# Designing an antibody against a KTSC domain protein

The target is a KTSC domain-containing protein from Enterococcus: MRMTPVKSSFLSAFGYDRDSKELCVVFPSGAYTHSGVPQNIYEGLSTAQSKDFFYRRHIAQYPIRKEN

The starting antibody Fv, numbered sequentially along each chain (H: marks heavy, L: light, and target residues take no prefix): VH: QVQLQQSGTELVMPGASVKMSCKASGYTFTDYFIHWVKQRPGQGLEWIGSIYAGTGEISHNEKFKGKATLTVDESSSTAYMQLSSLTSEDSAVYFCSRSLRDTFVMDYWGQGTSVTVSS VL: DIVLTQSPAILSVSPGERVSFSCRASQNVIMFLHWYQQRTNESPRLIIKYISTLESGIPSRFSGSGSGTDFTLSINSVESEDIADYYCQQSMMFPFTFGGGTKLELK

Predicted structure:
Amino acid sequence: MRMTPVKSSFLSAFGYDRDSKELCVVFPSGAYTHSGVPQNIYEGLSTAQSKDFFYRRHIAQYPIRKEN
Amino acid sequence: QVQLQQSGTELVMPGASVKMSCKASGYTFTDYFIHWVKQRPGQGLEWIGSIYAGTGEISHNEKFKGKATLTVDESSSTAYMQLSSLTSEDSAVYFCSRSLRDTFVMDYWGQGTSVTVSS
Amino acid sequence: DIVLTQSPAILSVSPGERVSFSCRASQNVIMFLHWYQQRTNESPRLIIKYISTLESGIPSRFSGSGSGTDFTLSINSVESEDIADYYCQQSMMFPFTFGGGTKLELK
């Protein structure tokens, strides 16, 4: 999965796999993956002015797992 | 000095509406969310909703949709909450608080507005 | 909605004792877990943000720890001014939620 660096308060990077619809996000505590994320939601994150806000408003509710 | 000054105690009848205010000073109002939090007597804290003062964008607890209406007035640096169709379940202290848009940490709180709905 | 469960409901201690407050989340909140103190007839006051970061002006006897779903607030040596209700709160996702609170009282 290719990761895009981010300047924000907590989110340092994110990546998306359109085939599996998995969105990986990186925080100080590690990497997490959300399942079932539509491509238009990923695109919204990519263009958002506040990615921390967009994440909590639109992405946080999708099923999550912590990566090893 | 950061302050959130809330309006005074409200004693209201069932079925009425009440509009309370939260006046901000000492910081850039439009950079922050204003949050509203309910506390019934002897009970814990319940988040009602938030409004971003810079755009008027609202996030709300679905439980309070239709009950609570959130607005801001940028020119007076004041946030408002209106509660409608009041019942005894609405008798509580209502706090406002602020957070930066990106952090969502409620670092300053108003003193609270007490609402008592009489029968 | 993310449910935060605080335990115990009441802690009764003598001054100088160490105490710990538990908060458990129904799902992972990453690092978006904060603690508030509320003294009788006062507004809530932020004491710990992001699990373990002490808010400016808060005494160093307060500390926070935990990860994911299990979180702890600790006071090394309780002082009388610490008598209050304590709430955890998550800002991971909307709606934001608070725990039910733990009351700290003197024996």

Nothing here is measured in a laboratory: every structure and every effect on binding is a computed prediction.

## The CDR3 loops, from target Ser50 to Gln61

What happens on changing L:methionine 92 to glycine and L:methionine 93 to arginine?

Result: Computed binding goes down, so the starting design remains the baseline. L:Met92 rests against the target's Tyr55 and Ala60, whereas glycine only grazes Arg56 and Ala60. L:Arg93 keeps the contact with Gln61 and adds a hydrogen bond to its backbone, but leaves Ala60. The lost nonpolar packing may outweigh the new bond.

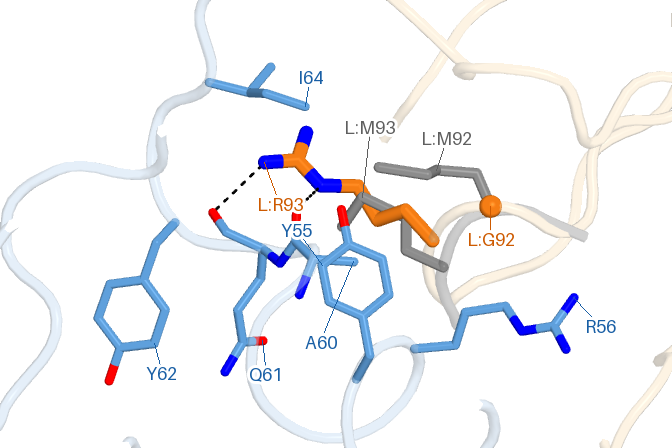
L:methionine 92 to glycine and L:methionine 93 to arginine near Tyr55, Ala60 and Gln61, with old side chains gray, new ones orange and target residues blue. Only one of the repeated predictions is pictured each time, with dashes for its possible hydrogen bonds; the description keeps to bonds found in a majority of the models.

How does the design respond to H:phenylalanine 104 to leucine with L:glutamine 27 to asparagine?

Result: The calculation favors the pair, which enters the baseline. H:Phe104 touches Phe53 and Arg56, and leucine here keeps only Arg56. Nearby, H:Arg101 reaches Phe53 and H:Thr103 gains a backbone hydrogen bond to Arg56. Neither residue at L:27 holds a lasting contact. The smaller leucine may let its loop settle, although the trial cannot separate the two mutations.

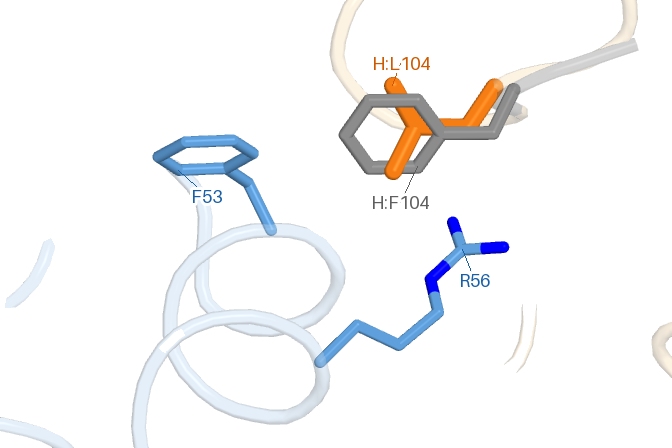
H:phenylalanine 104 to leucine, beside Phe53 and Arg56.

What comes of L:asparagine 28 to proline plus L:phenylalanine 94 to tyrosine?

Result: Computed binding falls sharply. In the baseline, L:Asn28 brushes Tyr32 and Ile64 while L:Phe94 lies against Phe53 and Arg57. The mutant cannot be placed reliably on the target, so there are no new contacts to read. Proline's rigid backbone and tyrosine's added hydroxyl are both possible causes.

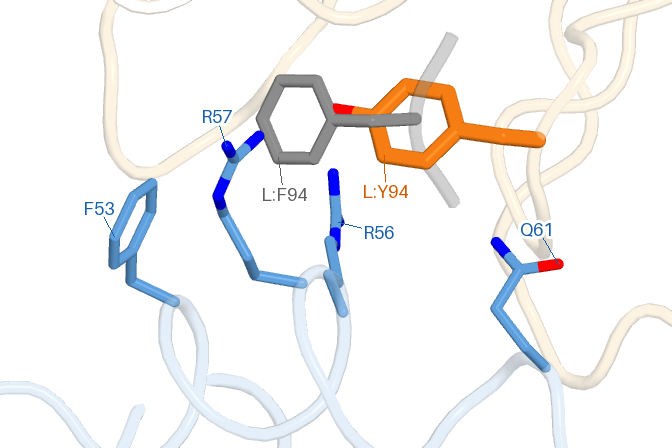
L:phenylalanine 94 to tyrosine, with Phe53, Arg56 and Arg57.

What about H:arginine 101 to tyrosine together with L:serine 91 to aspartate?

Result: This pair is strongly disfavored by the calculation. Where serine hardly meets Arg56, L:Asp91 makes a salt bridge and a backbone hydrogen bond. However, H:Tyr101 only skims Phe53, giving up arginine's packing on Ser50 and Phe53, and H:Asp102 loses its hydrogen bonds to Ser50 and Arg56. The new charge pair apparently cannot cover those losses.

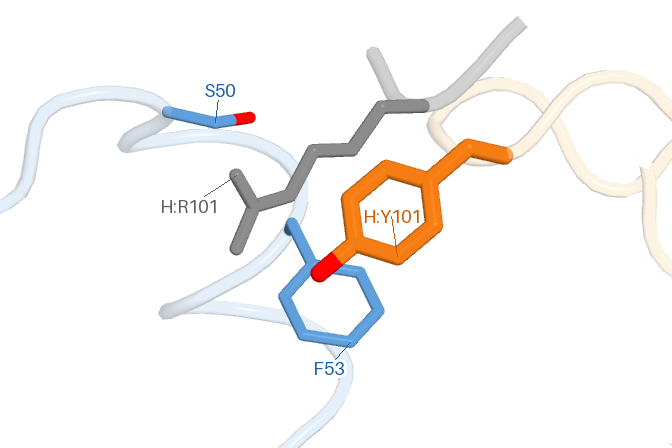
H:arginine 101 to tyrosine, near Ser50 and Phe53.

How do L:phenylalanine 32 to tryptophan and L:phenylalanine 94 to leucine fare?

Result: They lower computed binding. L:Trp32 keeps Phe27 but trades Arg56 for Phe10. L:Leu94 retains Phe53 and Arg57, adding packing and a backbone-to-backbone bond with Arg56. The heavy chain gains some contacts too, yet H:Arg101 leaves Phe53 and H:Asp102 loses both hydrogen bonds, suggesting a shift into a poorer fit.

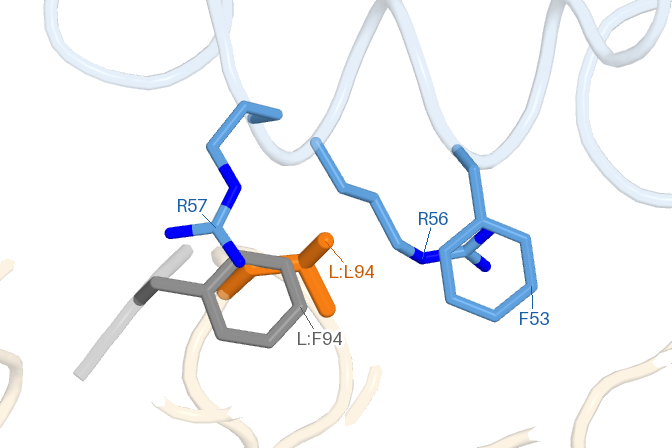
L:phenylalanine 94 to leucine, beside Phe53, Arg56 and Arg57.

What does H:leucine 104 to glutamate do on its own?

Result: Computed binding drops steeply. Glutamate lies against Arg56 as leucine does and adds a salt bridge, while the backbone bond from H:Thr103 to Arg56 disappears. A carboxylate must shed water to enter an interface, and that cost probably exceeds what the salt bridge returns.

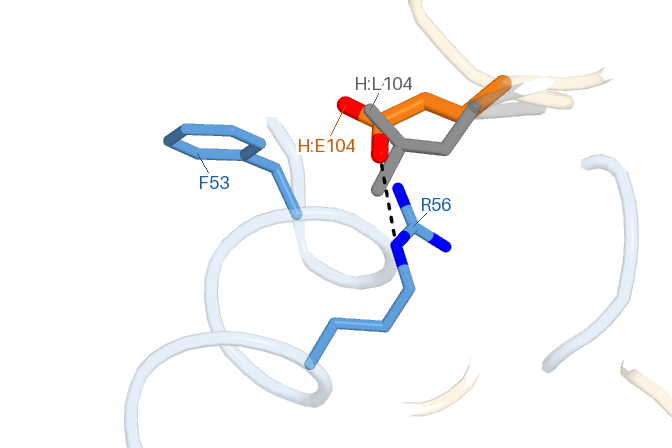
H:leucine 104 to glutamate, with Phe53 and Arg56.

## Around target Phe53 and the light-chain contacts

What follows from H:phenylalanine 33 to valine with L:serine 91 to leucine?

Result: The calculation disfavors the combination. H:Phe33, in CDR-H1, leans on Phe53, which the shorter valine no longer reaches. L:Leu91 turns a faint contact with Arg56 into a backbone hydrogen bond, but H:Arg101 comes away from Phe53 and both H:Asp102 bonds vanish. Thinner packing around Phe53 is one plausible cause.

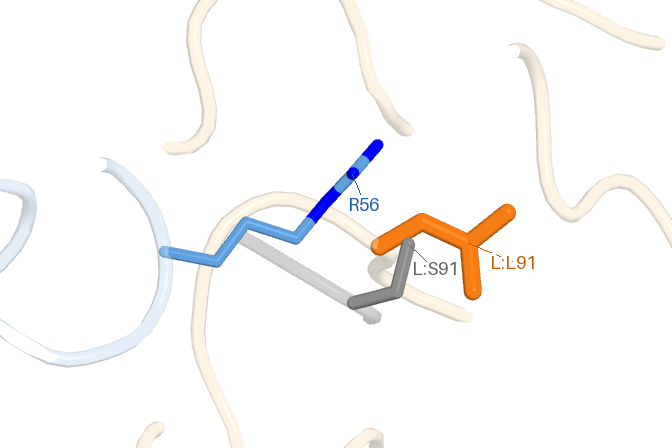
L:serine 91 to leucine, next to Arg56.

How does H:glutamate 57 to methionine, in CDR-H2, affect the design?

Result: Computed binding declines. Both side chains touch Phe53, so the local contact explains little. Elsewhere, H:Ser59 gains Phe53 and L:Met31 gains Ser29, while H:Arg101 loses Phe53 and H:Asp102 again loses its two bonds. The cost may arise indirectly, through the seating of CDR-H3.

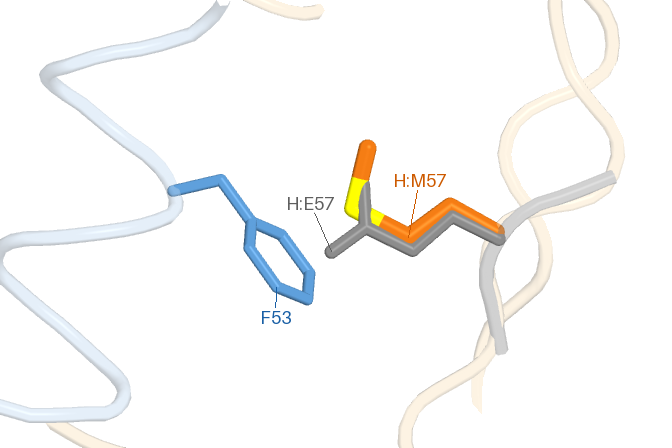
H:glutamate 57 to methionine near Phe53, with the old binder overlaid on the new pose.

What is the effect of H:threonine 55 to asparagine plus L:methionine 93 to glutamine?

Result: Computed binding goes up, and both mutations join the baseline. Position H:55 has no persistent target contact before or after. L:Gln93 stays against Gln61 but drops methionine's contact with Ala60. A polar amide may suit Gln61, though the contacts do not really explain the gain or show which mutation supplies it.

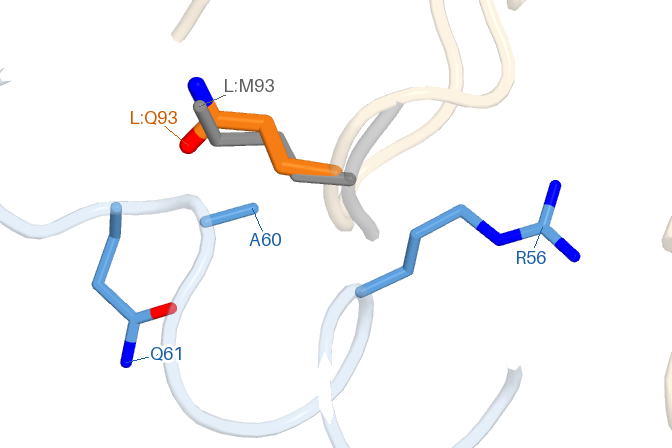
L:methionine 93 to glutamine, near Ala60 and Gln61.

Where does H:arginine 101 to leucine leave the design?

Result: Computed binding is essentially unchanged, and the baseline keeps arginine. Leucine preserves the contact with Phe53 and adds Ser50, while L:Ser91 gains a backbone bond to Arg56. A positive charge at H:101 therefore seems dispensable.

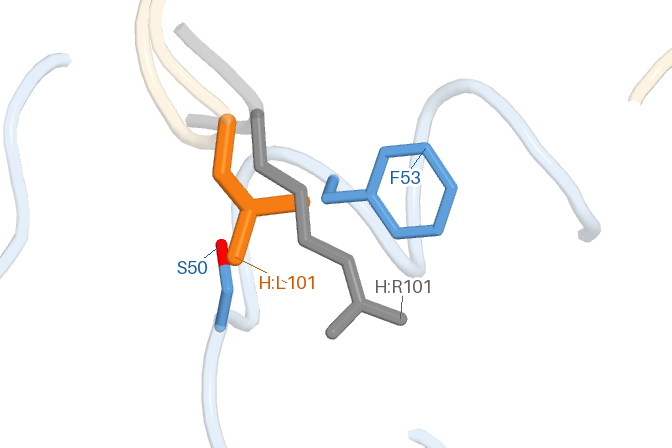
H:arginine 101 to leucine, beside Ser50 and Phe53.

What happens with L:asparagine 27 to isoleucine and L:serine 91 to lysine?

Result: The calculation heavily disfavors them. Beforehand, L:Asn27 just grazes Ile64 and L:Ser91 hardly meets Arg56. Afterward, no dependable arrangement of the complex emerges. Lysine would bring a long, positive side chain close to the positive Arg56, but that explanation is conjecture, and the isoleucine may contribute.

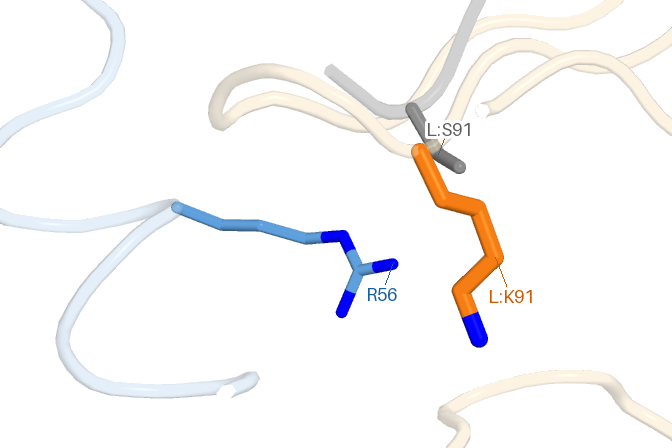
L:serine 91 to lysine, with Arg56.

How does H:arginine 101 to leucine perform alongside L:methionine 92 to phenylalanine?

Result: Together they reduce computed binding. H:Leu101 again touches Ser50 and Phe53, and since it is neutral alone, suspicion falls on L:Phe92. The ring meets Tyr55 and Ala60 as methionine does, and L:Gln93 gains a bond to the Ala60 backbone, but L:Ile30 loses Ile64. Flexible methionine may fit this patch with less disturbance.

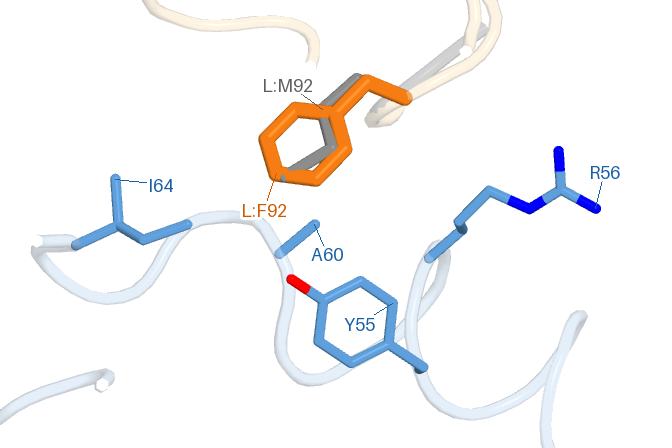
L:methionine 92 to phenylalanine, near Tyr55, Ala60 and Ile64.

What does the calculation make of L:phenylalanine 32 to histidine, in CDR-L1?

Result: The mutation is strongly disfavored. L:Phe32 spans Phe10, Phe27 and Arg56, whereas histidine holds only Phe10. New backbone bonds link L:Ser91 and L:Phe94 to Arg56, but H:Asp102 loses its pair and H:Arg101 leaves Phe53. The smaller, more polar ring is probably a poor match for this aromatic surface.

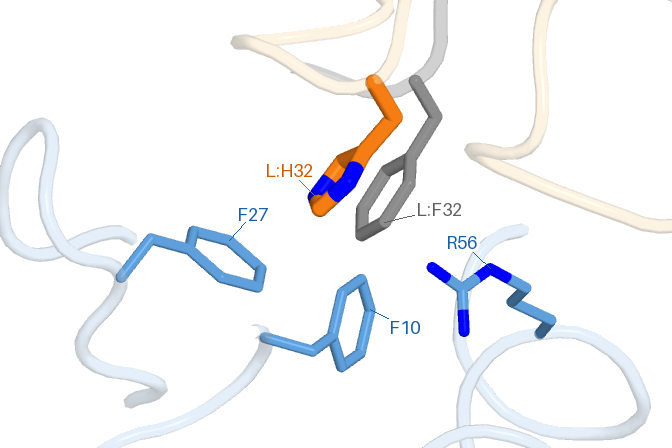
L:phenylalanine 32 to histidine, among Phe10, Phe27 and Arg56.

## The heavy-chain loops along target Ser50 to Arg57

What changes with H:serine 59 to isoleucine, in CDR-H2?

Result: Computed binding rises, making this the new baseline. Serine scarcely reaches Arg57, while isoleucine sits against both Phe53 and Arg57. L:Ser91 also picks up a backbone bond to Arg56. The branched hydrocarbon likely helps by covering the phenyl ring and the nonpolar stem of Arg57.

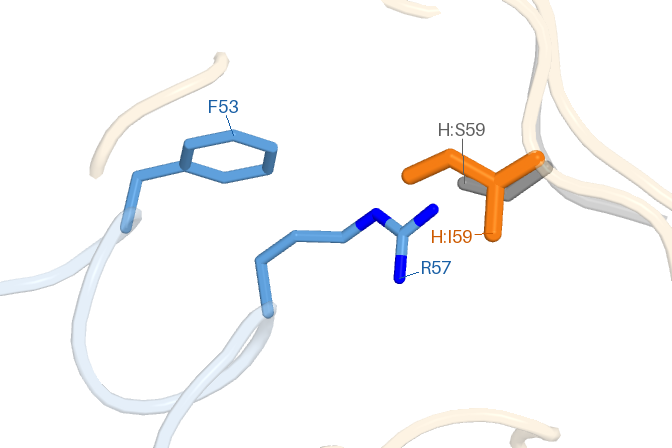
H:serine 59 to isoleucine, beside Phe53 and Arg57.

What do H:aspartate 102 to alanine and H:threonine 103 to serine bring to CDR-H3?

Result: Computed binding goes down by a wide margin. Both positions keep their backbone hydrogen bonds to Arg56, but alanine cannot reproduce aspartate's bond to Ser50. In the light chain, L:Met31 gains Phe27 and L:Gln93 gains Ala60, while L:Ile30 leaves Tyr55 and L:Phe94 leaves Phe53. The missing bond to Ser50 is a likely contributor, though the serine may share the blame.

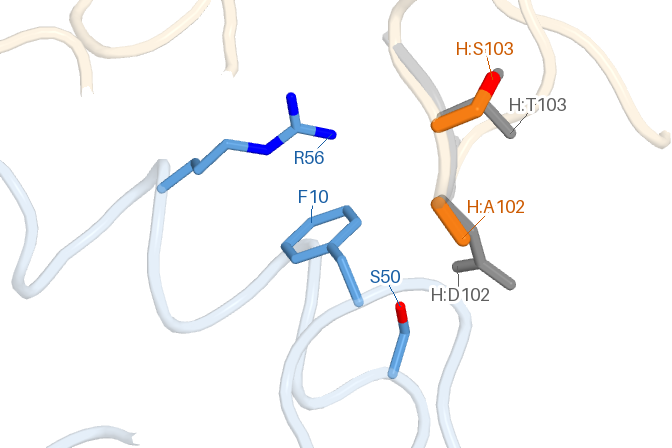
H:aspartate 102 to alanine and H:threonine 103 to serine, near Phe10, Ser50 and Arg56.

How do H:arginine 101 to isoleucine and L:serine 91 to phenylalanine work out?

Result: There is a large drop in computed binding. H:Ile101 keeps arginine's contact with Phe53. In this baseline L:Ser91 bonds to Arg56 through both backbone and side chain, and phenylalanine replaces those bonds with a glancing touch. That loss is a plausible cause, though neither mutation is tested alone.

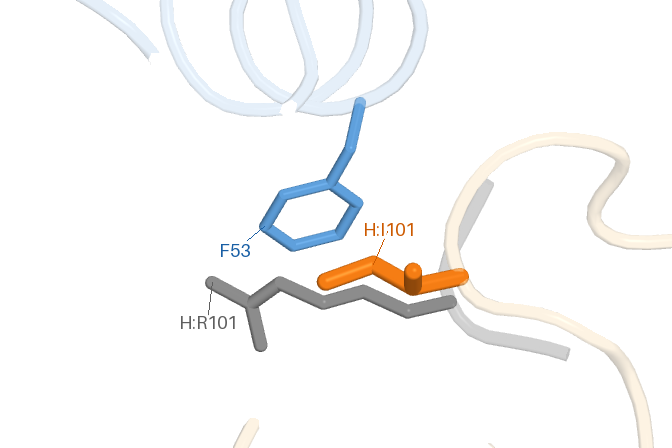
H:arginine 101 to isoleucine, next to Phe53.

What is the outcome of H:aspartate 102 to tryptophan with L:phenylalanine 94 to aspartate?

Result: The pair is sharply disfavored by the calculation. In the baseline, H:Asp102 bonds to Ser50 and Arg56, and L:Phe94 covers Phe53 and Arg57. The mutant's position on the target is too uncertain to interpret. One mutation puts a bulky ring at a polar contact and the other puts a charge against a nonpolar ring, so either could be responsible.

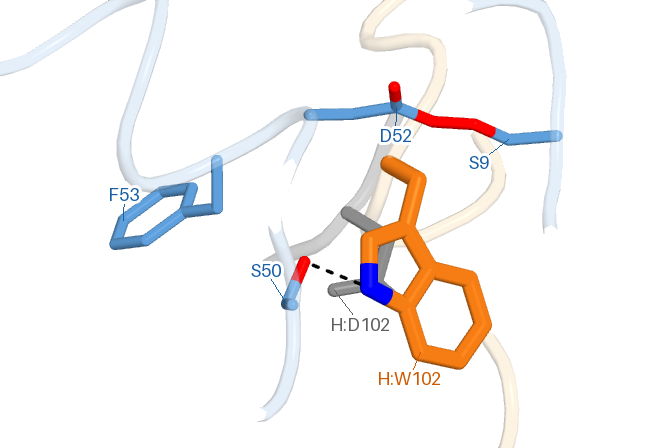
H:aspartate 102 to tryptophan, with Ser9, Ser50, Asp52 and Phe53.

What does H:aspartate 102 to isoleucine do by itself?

Result: Computed binding falls far below the baseline. Isoleucine retains the backbone bond to Arg56 and settles against Asp52, but has no polar group to offer Ser50. Although L:Gln93 gains a bond to the Ala60 backbone, L:Ser91 loses both bonds to Arg56 and L:Ile30 leaves Tyr55. This single mutation suggests that the aspartate side chain helps hold the wider interface in place.

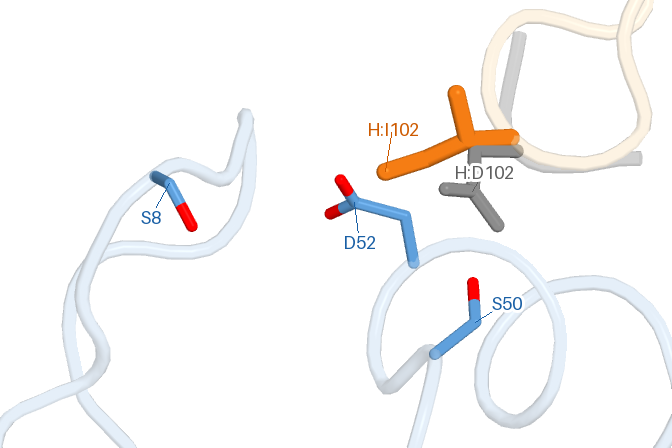
H:aspartate 102 to isoleucine, near Ser8, Ser50 and Asp52.

## The whole interface

The best design is the last baseline, with computed binding far above that of the start. It carries H:threonine 55 to asparagine, H:serine 59 to isoleucine, H:phenylalanine 104 to leucine, L:glutamine 27 to asparagine and L:methionine 93 to glutamine. Its interface is predicted with confidence.

Its sequence: VH: QVQLQQSGTELVMPGASVKMSCKASGYTFTDYFIHWVKQRPGQGLEWIGSIYAGNGEIIHNEKFKGKATLTVDESSSTAYMQLSSLTSEDSAVYFCSRSLRDTLVMDYWGQGTSVTVSS VL: DIVLTQSPAILSVSPGERVSFSCRASNNVIMFLHWYQQRTNESPRLIIKYISTLESGIPSRFSGSGSGTDFTLSINSVESEDIADYYCQQSMQFPFTFGGGTKLELK

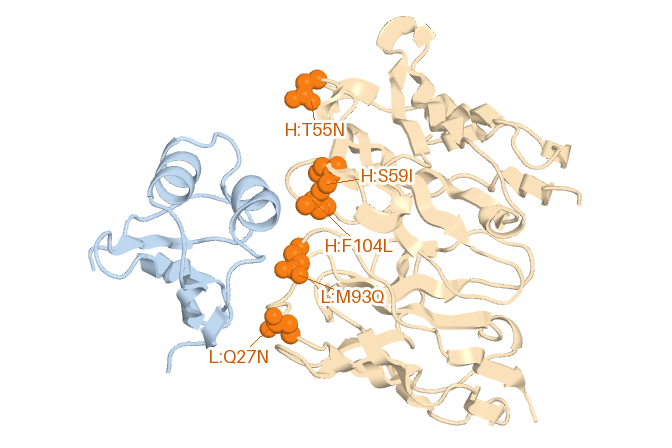
The final complex, with the target pale blue, the binder pale orange and side chains that differ from the start as orange spheres.

Against this target, the predictions favor nonpolar cover over two aromatic patches. Around Phe53, that means rings at H:Phe33 and L:Phe94 and branched hydrocarbons at H:Ile59 and H:Leu104, with arginine or leucine serving about equally at H:101. Around Phe10 and Phe27, the cover comes from L:Ile30, L:Met31, L:Phe32 and L:Tyr50, and histidine is a poor substitute at L:32. Nearby, flexible L:Met92 suits Tyr55 and Ala60, while L:Gln93 bonds to the Gln61 backbone.

The predictions also favor keeping a few small polar anchors. H:Asp102 bonds to Ser50, and every trial seen to lose that bond lowers computed binding. Arg56 is held by backbone bonds from H:Asp102, H:Thr103 and L:Ser91, plus that serine's hydroxyl. Every larger replacement at L:91 is disfavored, although each comes with a second mutation. Finally, the calculation argues against adding acidic side chains just to pair with Arg56: both designs that form such a salt bridge lose hydrogen bonds elsewhere and fare much worse.